Side-chain substitutions in a minibinder against bacterial hydroxymyristoyl-ACP dehydratase

The site addressed on hydroxymyristoyl-ACP dehydratase, an enzyme of bacterial fatty acid synthesis, posed a problem of mixed chemistry. A helix and neighbouring strands presented aliphatic and aromatic side chains alongside basic residues and polar backbone groups. A binder had to cover the nonpolar surface without burying polar groups that lacked a partner. All structures and outcomes described here were predicted by computation, and none was measured experimentally.

Target sequence: MNFEVHRTIDADHPSLLGHFPGAPVVPGVVILDEIVAALTEWREDSRLTAIRAVKFLAPLKPEQPFSICFSVSKEGGGDVNFCCRMEDRVIVEGRLEVCCGTK

Starting minibinder, 63 residues: SPPPEYFLDGFYLDKETGKLEAANVRISEENYEAVLNDPDLISVEVDGIRYWYSFKSNLRRRN

Predicted complex (target, then binder):
């Protein structure tokens, strides 16, 4: 089953302060933070326990809208696939291990 | 002359909190070469912590 949200990283995001004035690029960890936040919206009790795979394919600039799409493997317990796109271009894709957030 | 130093501007998962943290970490020459020579290698382990990176420009060499 799939879940999709749309996000934008504000140009005045605190993590961007002082980075690349004139040609800013959103750091990959900031994009992943948005992905994890979206995952928690989809699965309230989820907790990131491992990064199984991640590949950054294109840079993202602030204020550029992008989508985050999640899908689950029906055989993998706790693994969630994600893909982020800006328009028709994949920015980053991967697979995360998540579990119930009981602790 | 002193030997070169190698660094990674990357991030890691804090398993206690589930949070991702940015880090600049010193890496071995072996790890530096492994990352440069393997397009599928996206992380390295340093002192028991696994660090990921976004692009090869996140690897740095200093003389």
């Amino acid at each position: 089953m799939n879940f999709e949200v749309h996000r934008t990283i504000d140009a005045d995001h605190p993590s961007l302060l002082g980075h690349f004035p004139g040609a800013p690029v959103v750091p990959g960890v900031v994009i992943l933070d948005e992905i994890v936040a979206a995952l928690t919206e989809w699965r309230e009790d989820s907790r990131l326990t491992a990064i199984r795979a991640v590949k950054f394919l294109a840079p993202l600039k602030p204020e550029q809208p992008f989508s985050i799409c999640f899908s689950v493997s029906k055989e993998g317990g706790g693994d969630v696939n994600f893909c982020c796109r800006m328009e028709d271009r994949v920015i980053v894709e991967g697979r995360l291990e998540v579990c119930c957030g009981t602790k | 002359s002193p030997p070169p130093e190698y660094f990674l501007d990357g991030f890691y998962l804090d398993k206690e909190t589930g949070k991702l943290e940015a880090a600049n970490v010193r890496i071995s020459e072996e790890n530096y070469e492994a990352v440069l020579n393997d397009p599928d290698l996206i992380s390295v382990e340093v002192d028991g912590i696994r660090y990921w990176y976004s692009f090869k420009s996140n690897l740095r060499r200093r003389n």

In the starting model, binder F11 and L13, both on the first strand, lay against target V29, L32 and F56 and against target L48, T49 and A50, respectively. Binder L20, on the second strand, met target L32 and L48, and binder W52, on the fourth, met target I51 and V54. Among the binder's loop residues, I42 touched target V54, S54 touched target F56, F55 covered target F56 and A58, and the backbone of E16 was hydrogen-bonded to target R47. Each candidate was made from the running best and compared with it, and all substitutions were in the binder.

(1) T17I left predicted binding essentially unchanged. The threonine, in a binder loop, only grazed target R47, and the isoleucine did the same. A more hydrophobic side chain probably had little to bury at this peripheral position. The starting design remained the running best.

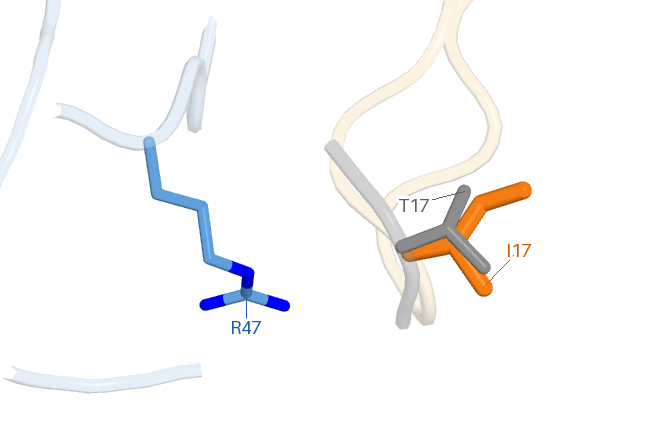
Close-up of T17I beside target R47, with the old side chain in gray, the new one in orange and target residues in blue. These views use one predicted model apiece and draw its polar contacts as dashes; the discussion ignores those that don't recur across predictions.

(2) L20I was predicted to improve binding. The isoleucine retained the leucine's contacts with target L32 and L48 and also reached target I51. Elsewhere, binder L13 gained target I51, binder W52 gained target R52, and binder I42 exchanged target V54 for K55. Moving the side-chain branch closer to the backbone may have let the binder's strands settle differently against this nonpolar patch. L20I was carried forward.

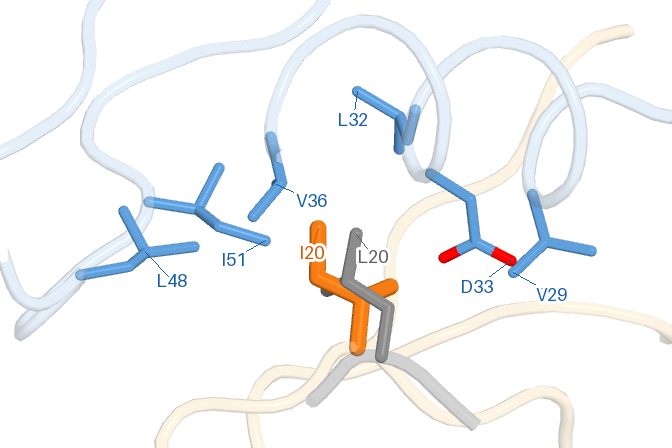
L20I among target V29, L32, D33, V36, L48 and I51.

(3) With L13V, the modelled interaction got weaker. Valine still met target L48, T49, A50 and I51, as leucine had, but binder I20 lost its contact with target I51 while binder F11 acquired one. The shorter, β-branched side chain may have filled the same space less well and shifted its neighbours. Leucine was retained.

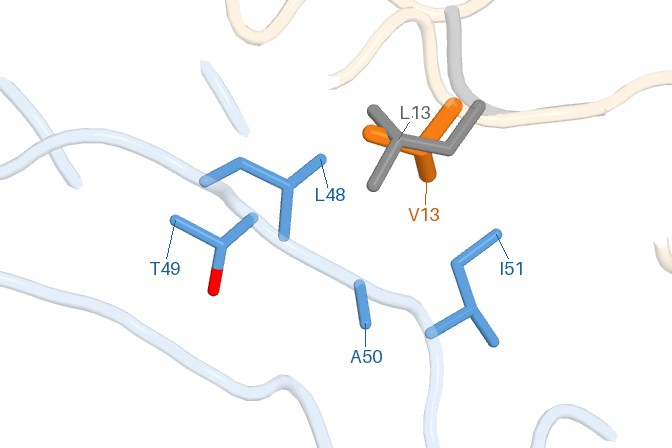
L13V against target L48, T49, A50 and I51.

(4) N58A was predicted to be advantageous. Neither asparagine nor alanine at this binder loop position made a persistent contact with the target, so the contacts did not explain the gain. An effect on the loop's own conformation was possible. The running best now carried L20I+N58A.

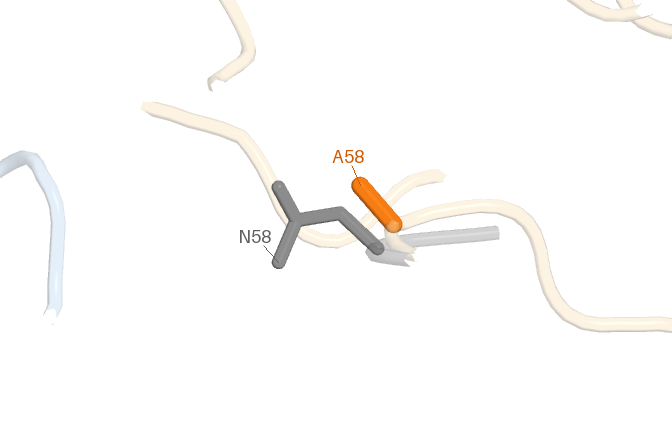
N58A, with no target residue near enough to be drawn.

(5) Predicted binding was improved by I42E+N63Q. In the running best, binder I42 had rested against target A53 and K55. The glutamate lay along target V54 and K55 and formed a hydrogen bond to the backbone of V54, while binder position 63 had no lasting target contact with either side chain. A carboxylate can accept a hydrogen bond from an exposed strand amide, which offered a plausible explanation, but neither substitution was tested alone. Both were carried forward.

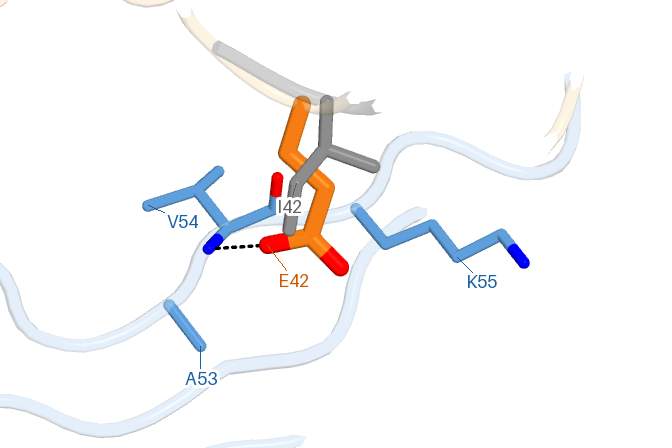
I42E beside target A53, V54 and K55.

(6) E42M was predicted to be tolerated, with no clear gain or loss. Methionine kept the contacts with target V54 and K55 but gave up the backbone hydrogen bond. That bond therefore appeared dispensable, perhaps because nonpolar packing by another long, flexible side chain compensated for it. The running best kept E42.

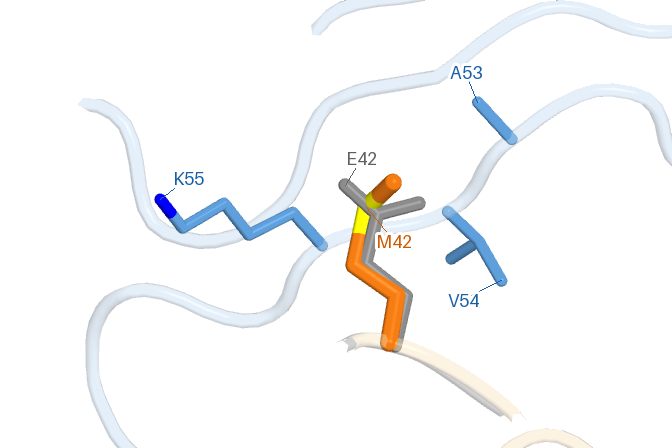
E42M beside target A53, V54 and K55.

(7) F11L+S54N was predicted to impair binding severely. Binder F11 had touched target G28, V29, L32 and F56, and leucine no longer reached L32. Binder S54 was by now hydrogen-bonded to the backbone of target G28; asparagine lost that bond while staying against target F56. Binder E42 also lost its hydrogen bond and packing with target V54, and binder F55 lost target A58. The disturbance thus spread well beyond the substituted positions, although this candidate alone could not apportion it between them. Neither substitution was kept.

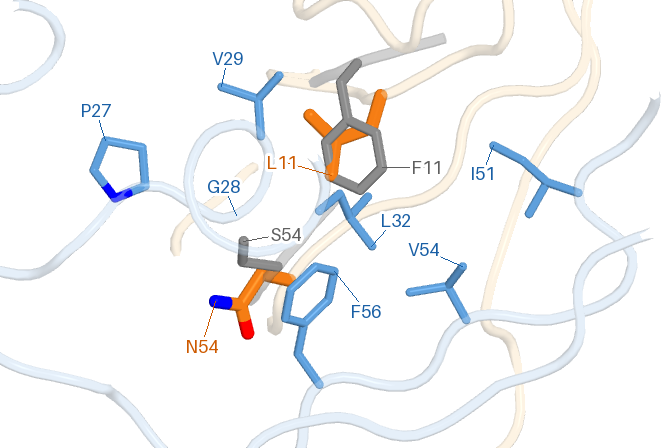
F11L+S54N with target P27, G28, V29, L32, I51, V54 and F56.

(8) L13I made the modelled interaction much weaker. Isoleucine stayed against target L48, T49 and A50 but lost target I51, a modest change that did not fully account for so large a penalty. Valine had also fared worse than leucine here, suggesting that this position accommodated β-branching poorly even when side-chain volume was conserved. Binder L13 was again retained.

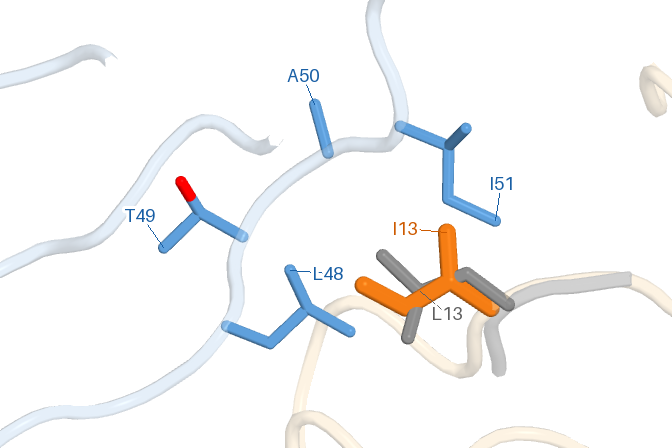
L13I against target L48, T49, A50 and I51.

(9) For F11L+E42I, predicted binding was greatly reduced. Leucine at binder position 11 again fell short of target L32. Isoleucine at binder position 42 kept only target K55, losing both the packing and the hydrogen bond with target V54, and the bond from binder S54 to target G28 also disappeared. Contact seemed to have loosened on the target's helix and strand together, though the share due to each substitution was unresolved. The candidate was discarded.

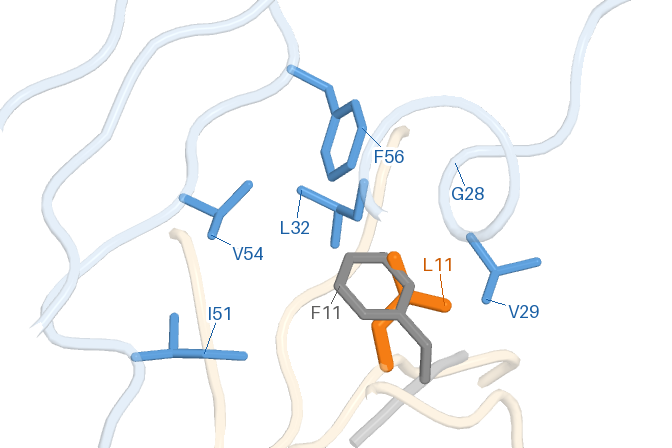
F11L with target G28, V29, L32, I51, V54 and F56.

(10) W52Y was predicted to be damaging. The tryptophan had extended along the target strand over I51, R52, A53 and V54. Tyrosine kept target I51 and V54 and added a hydrogen bond to the backbone of I51, but lost the residues between them. The new bond evidently did not pay for the exchange, possibly because a hydroxyl must shed water to enter an interface. Tryptophan stayed in the running best.

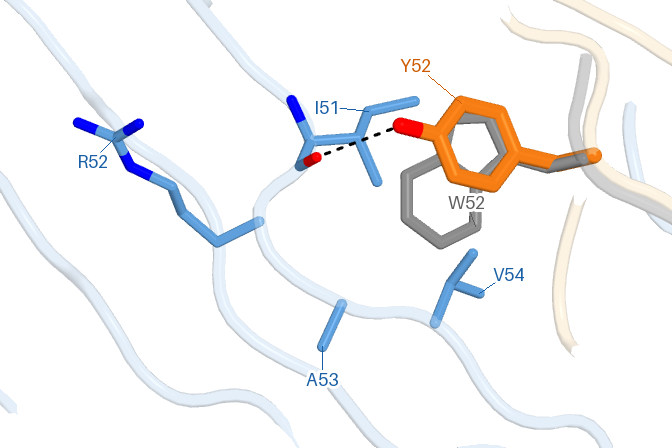
W52Y along target I51, R52, A53 and V54.

(11) F11L, made on its own, reduced predicted binding. The contact with target L32 was lost once more, as were the hydrogen bond from binder S54 to target G28 and the bond and packing between binder E42 and target V54. Removing the ring was therefore enough to disturb these other contacts, suggesting that phenylalanine helped to seat the whole binder. The penalty was smaller than in candidates 7 and 9, implying that S54N and E42I had each added harm in the presence of F11L. The substitution was not adopted.

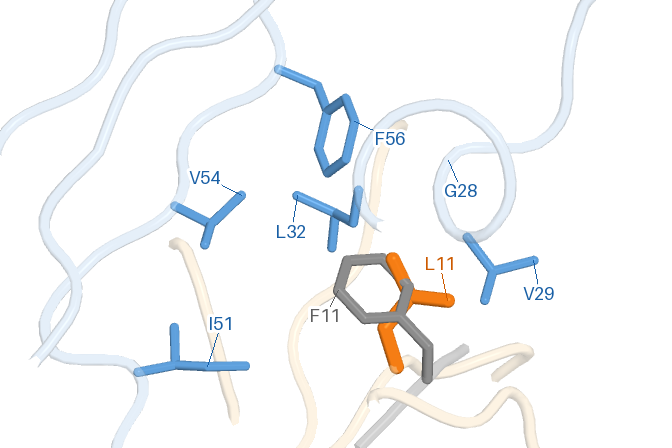
F11L among target G28, V29, L32, I51, V54 and F56.

(12) F11Y was predicted to impair binding. Tyrosine held on to target V29 and L32 but lost target G28 and F56, and binder S54 lost its hydrogen bond to target G28. An aromatic ring was thus not sufficient. The added hydroxyl was probably too bulky or too polar for these largely hydrocarbon surroundings, and phenylalanine was retained.

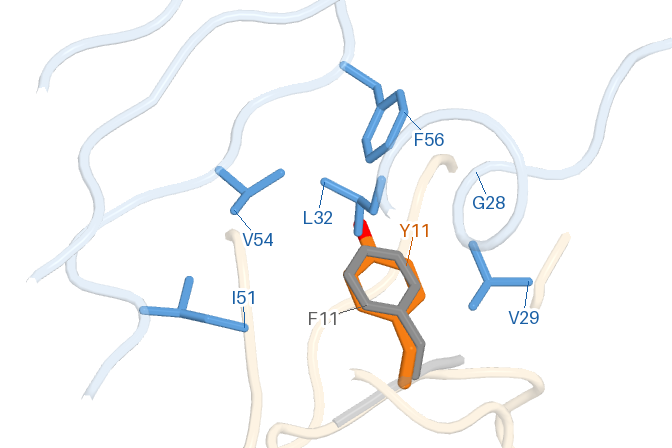
F11Y among target G28, V29, L32, I51, V54 and F56.

(13) After K15E, predicted binding was effectively unchanged. The lysine, in a binder loop, had made only glancing contact with target R47 and T49, and the glutamate made none that persisted. Reversing a charge near an arginine can help in principle, but this side chain was probably too exposed to solvent for it to matter. The running best was left as it was.

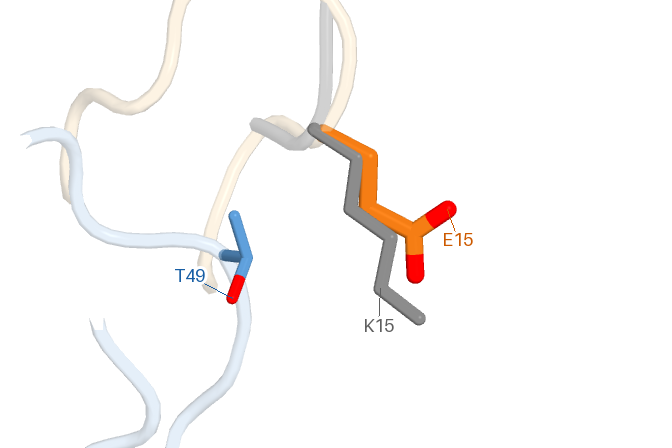
K15E near target T49.

(14) W52F was predicted to be tolerated, performing about as well as the running best. Phenylalanine met target I51 and V54 without the tryptophan's contacts to target R52 and A53, and binder E42 no longer lay against target K55. Tyrosine had covered the same target residues as phenylalanine yet impaired predicted binding, which pointed to its hydroxyl, more than its smaller ring, as the likely liability. With no gain from the substitution, binder W52 was kept.

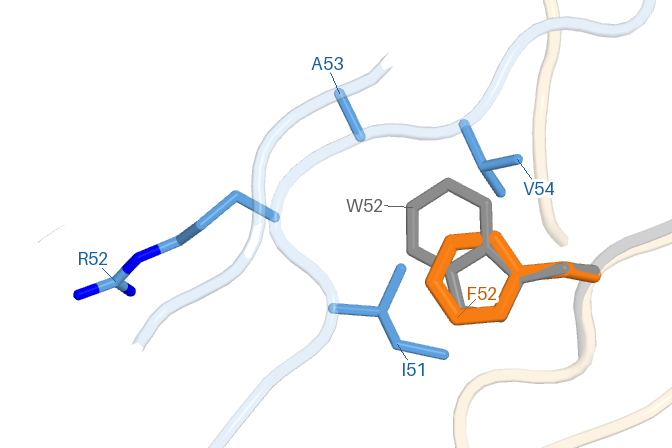
W52F along target I51, R52, A53 and V54.

(15) The modelled interaction got weaker with Y53I+F55V. Binder position 53, on the fourth strand, only brushed target F56 with either side chain. Binder F55 had covered target F56, L57, A58 and P59, whereas valine had no stable contact with the target. Target G28 also lost its packing with binder F11 and its hydrogen bond with binder S54. Loss of the ring over the target loop was the most visible explanation, but a contribution from Y53I could not be excluded. Neither substitution was carried forward.

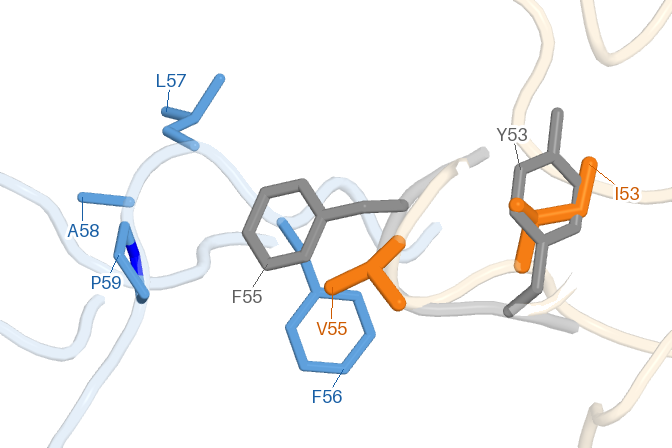
Y53I+F55V with target F56, L57, A58 and P59.

(16) I20L, which restored the starting residue, left the modelled interaction about as strong as before. Both side chains met target L32 and L48, the isoleucine no longer reaching target I51 in this background. Binder L13 lost target I51 and binder W52 lost target R52, undoing contacts gained in candidate 2. The earlier advantage of isoleucine may therefore have depended on the surrounding sequence, or been less robust than it first appeared. The running best kept I20.

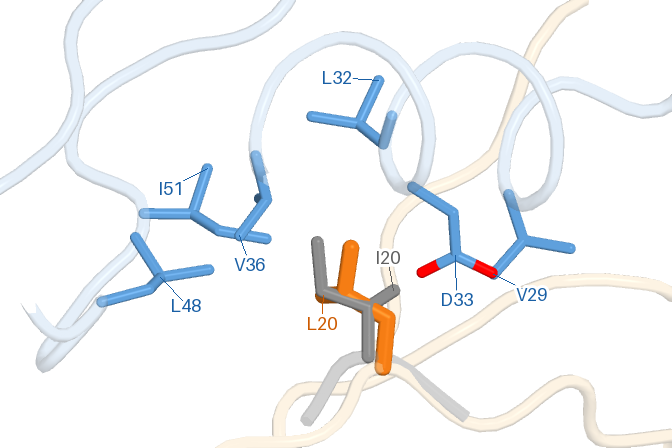
I20L among target V29, L32, D33, V36, L48 and I51.

(17) I20M+Y53N was predicted to be highly damaging. Beforehand, binder I20 had lain against target L32 and L48, and binder Y53 had skimmed target F56. The substituted binder could not be placed reliably on the target, so there were no new contacts to interpret and neither substitution could be singled out. The candidate was set aside.

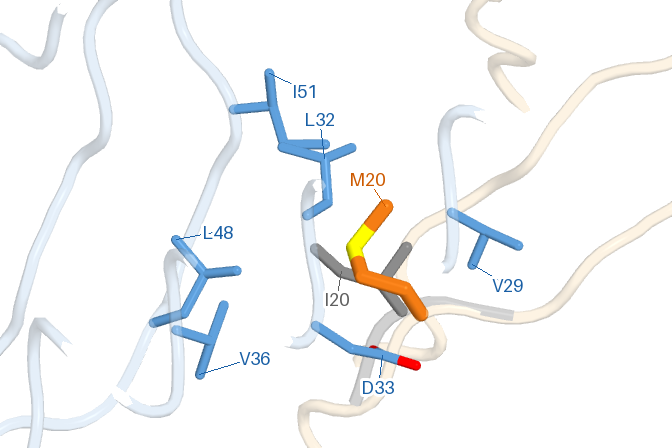
I20M with target V29, L32, D33, V36, L48 and I51.

(18) Y53N alone greatly reduced predicted binding. Asparagine, like tyrosine, had only marginal contact with target F56, so direct contacts did not explain the loss. Elsewhere, binder S54 lost its hydrogen bond to target G28, and binder F11 gained target I51. The tyrosine may have supported the binder's own fold and positioned its neighbours, a role ill suited to a small polar residue with low strand propensity. Y53N could thus have accounted for much of the loss in candidate 17, leaving the effect of I20M unknown. Tyrosine was retained.

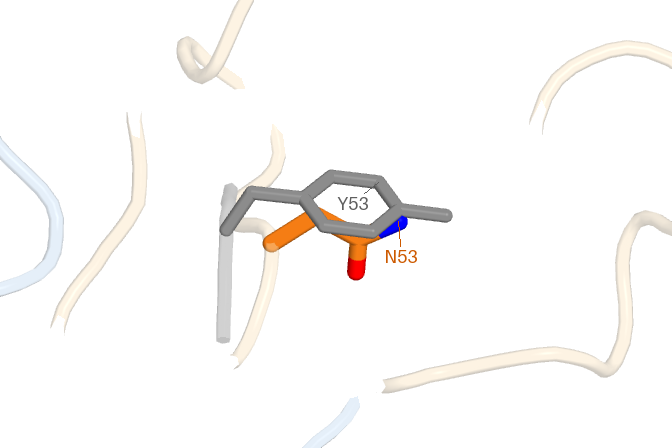
Y53N, with no target residue close enough to be shown.

The best design overall was candidate 5, which carried L20I+I42E+N58A+N63Q. Its predicted binding was greatly improved over that of the starting design, and its interface was modelled with confidence.

Final sequence: SPPPEYFLDGFYLDKETGKIEAANVRISEENYEAVLNDPDLESVEVDGIRYWYSFKSALRRRQ

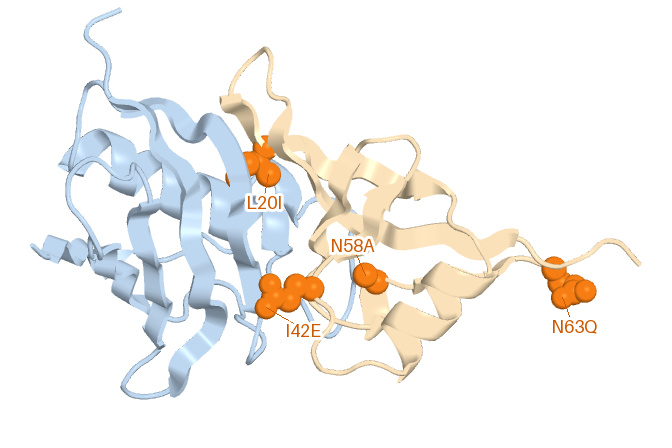
The whole final complex, with the target in pale blue, the binder in pale orange and the side chains that differ from the start as orange spheres.

Taken together, the predictions favored a closely fitted nonpolar core. Binder position 11 was best served by phenylalanine, which spanned target G28, V29, L32 and F56, and position 13 by leucine, which lay across target L48 to I51. Binder position 20 accepted isoleucine or leucine against target L32 and L48, with isoleucine ahead only in the starting background. Binder position 52 favored an aromatic side chain without a hydroxyl, either tryptophan or phenylalanine, over target I51 and V54.

Around that core, the predictions favored a long, flexible side chain such as glutamate or methionine at binder position 42, beside target V54 and K55. They also favored keeping binder Y53, despite its slight contact with the target. Binder S54, bonded to the backbone of target G28, and binder F55, covering target F56 to P59, appeared worth preserving, although each was changed only together with another residue. Binder D40 formed a salt bridge with target K55 in the final model, but its contribution was not tested. The changes to the binder that the predictions most clearly disfavored were β-branching at position 13, leucine at position 11, a ring hydroxyl at position 11 or 52, and asparagine in place of the tyrosine at position 53.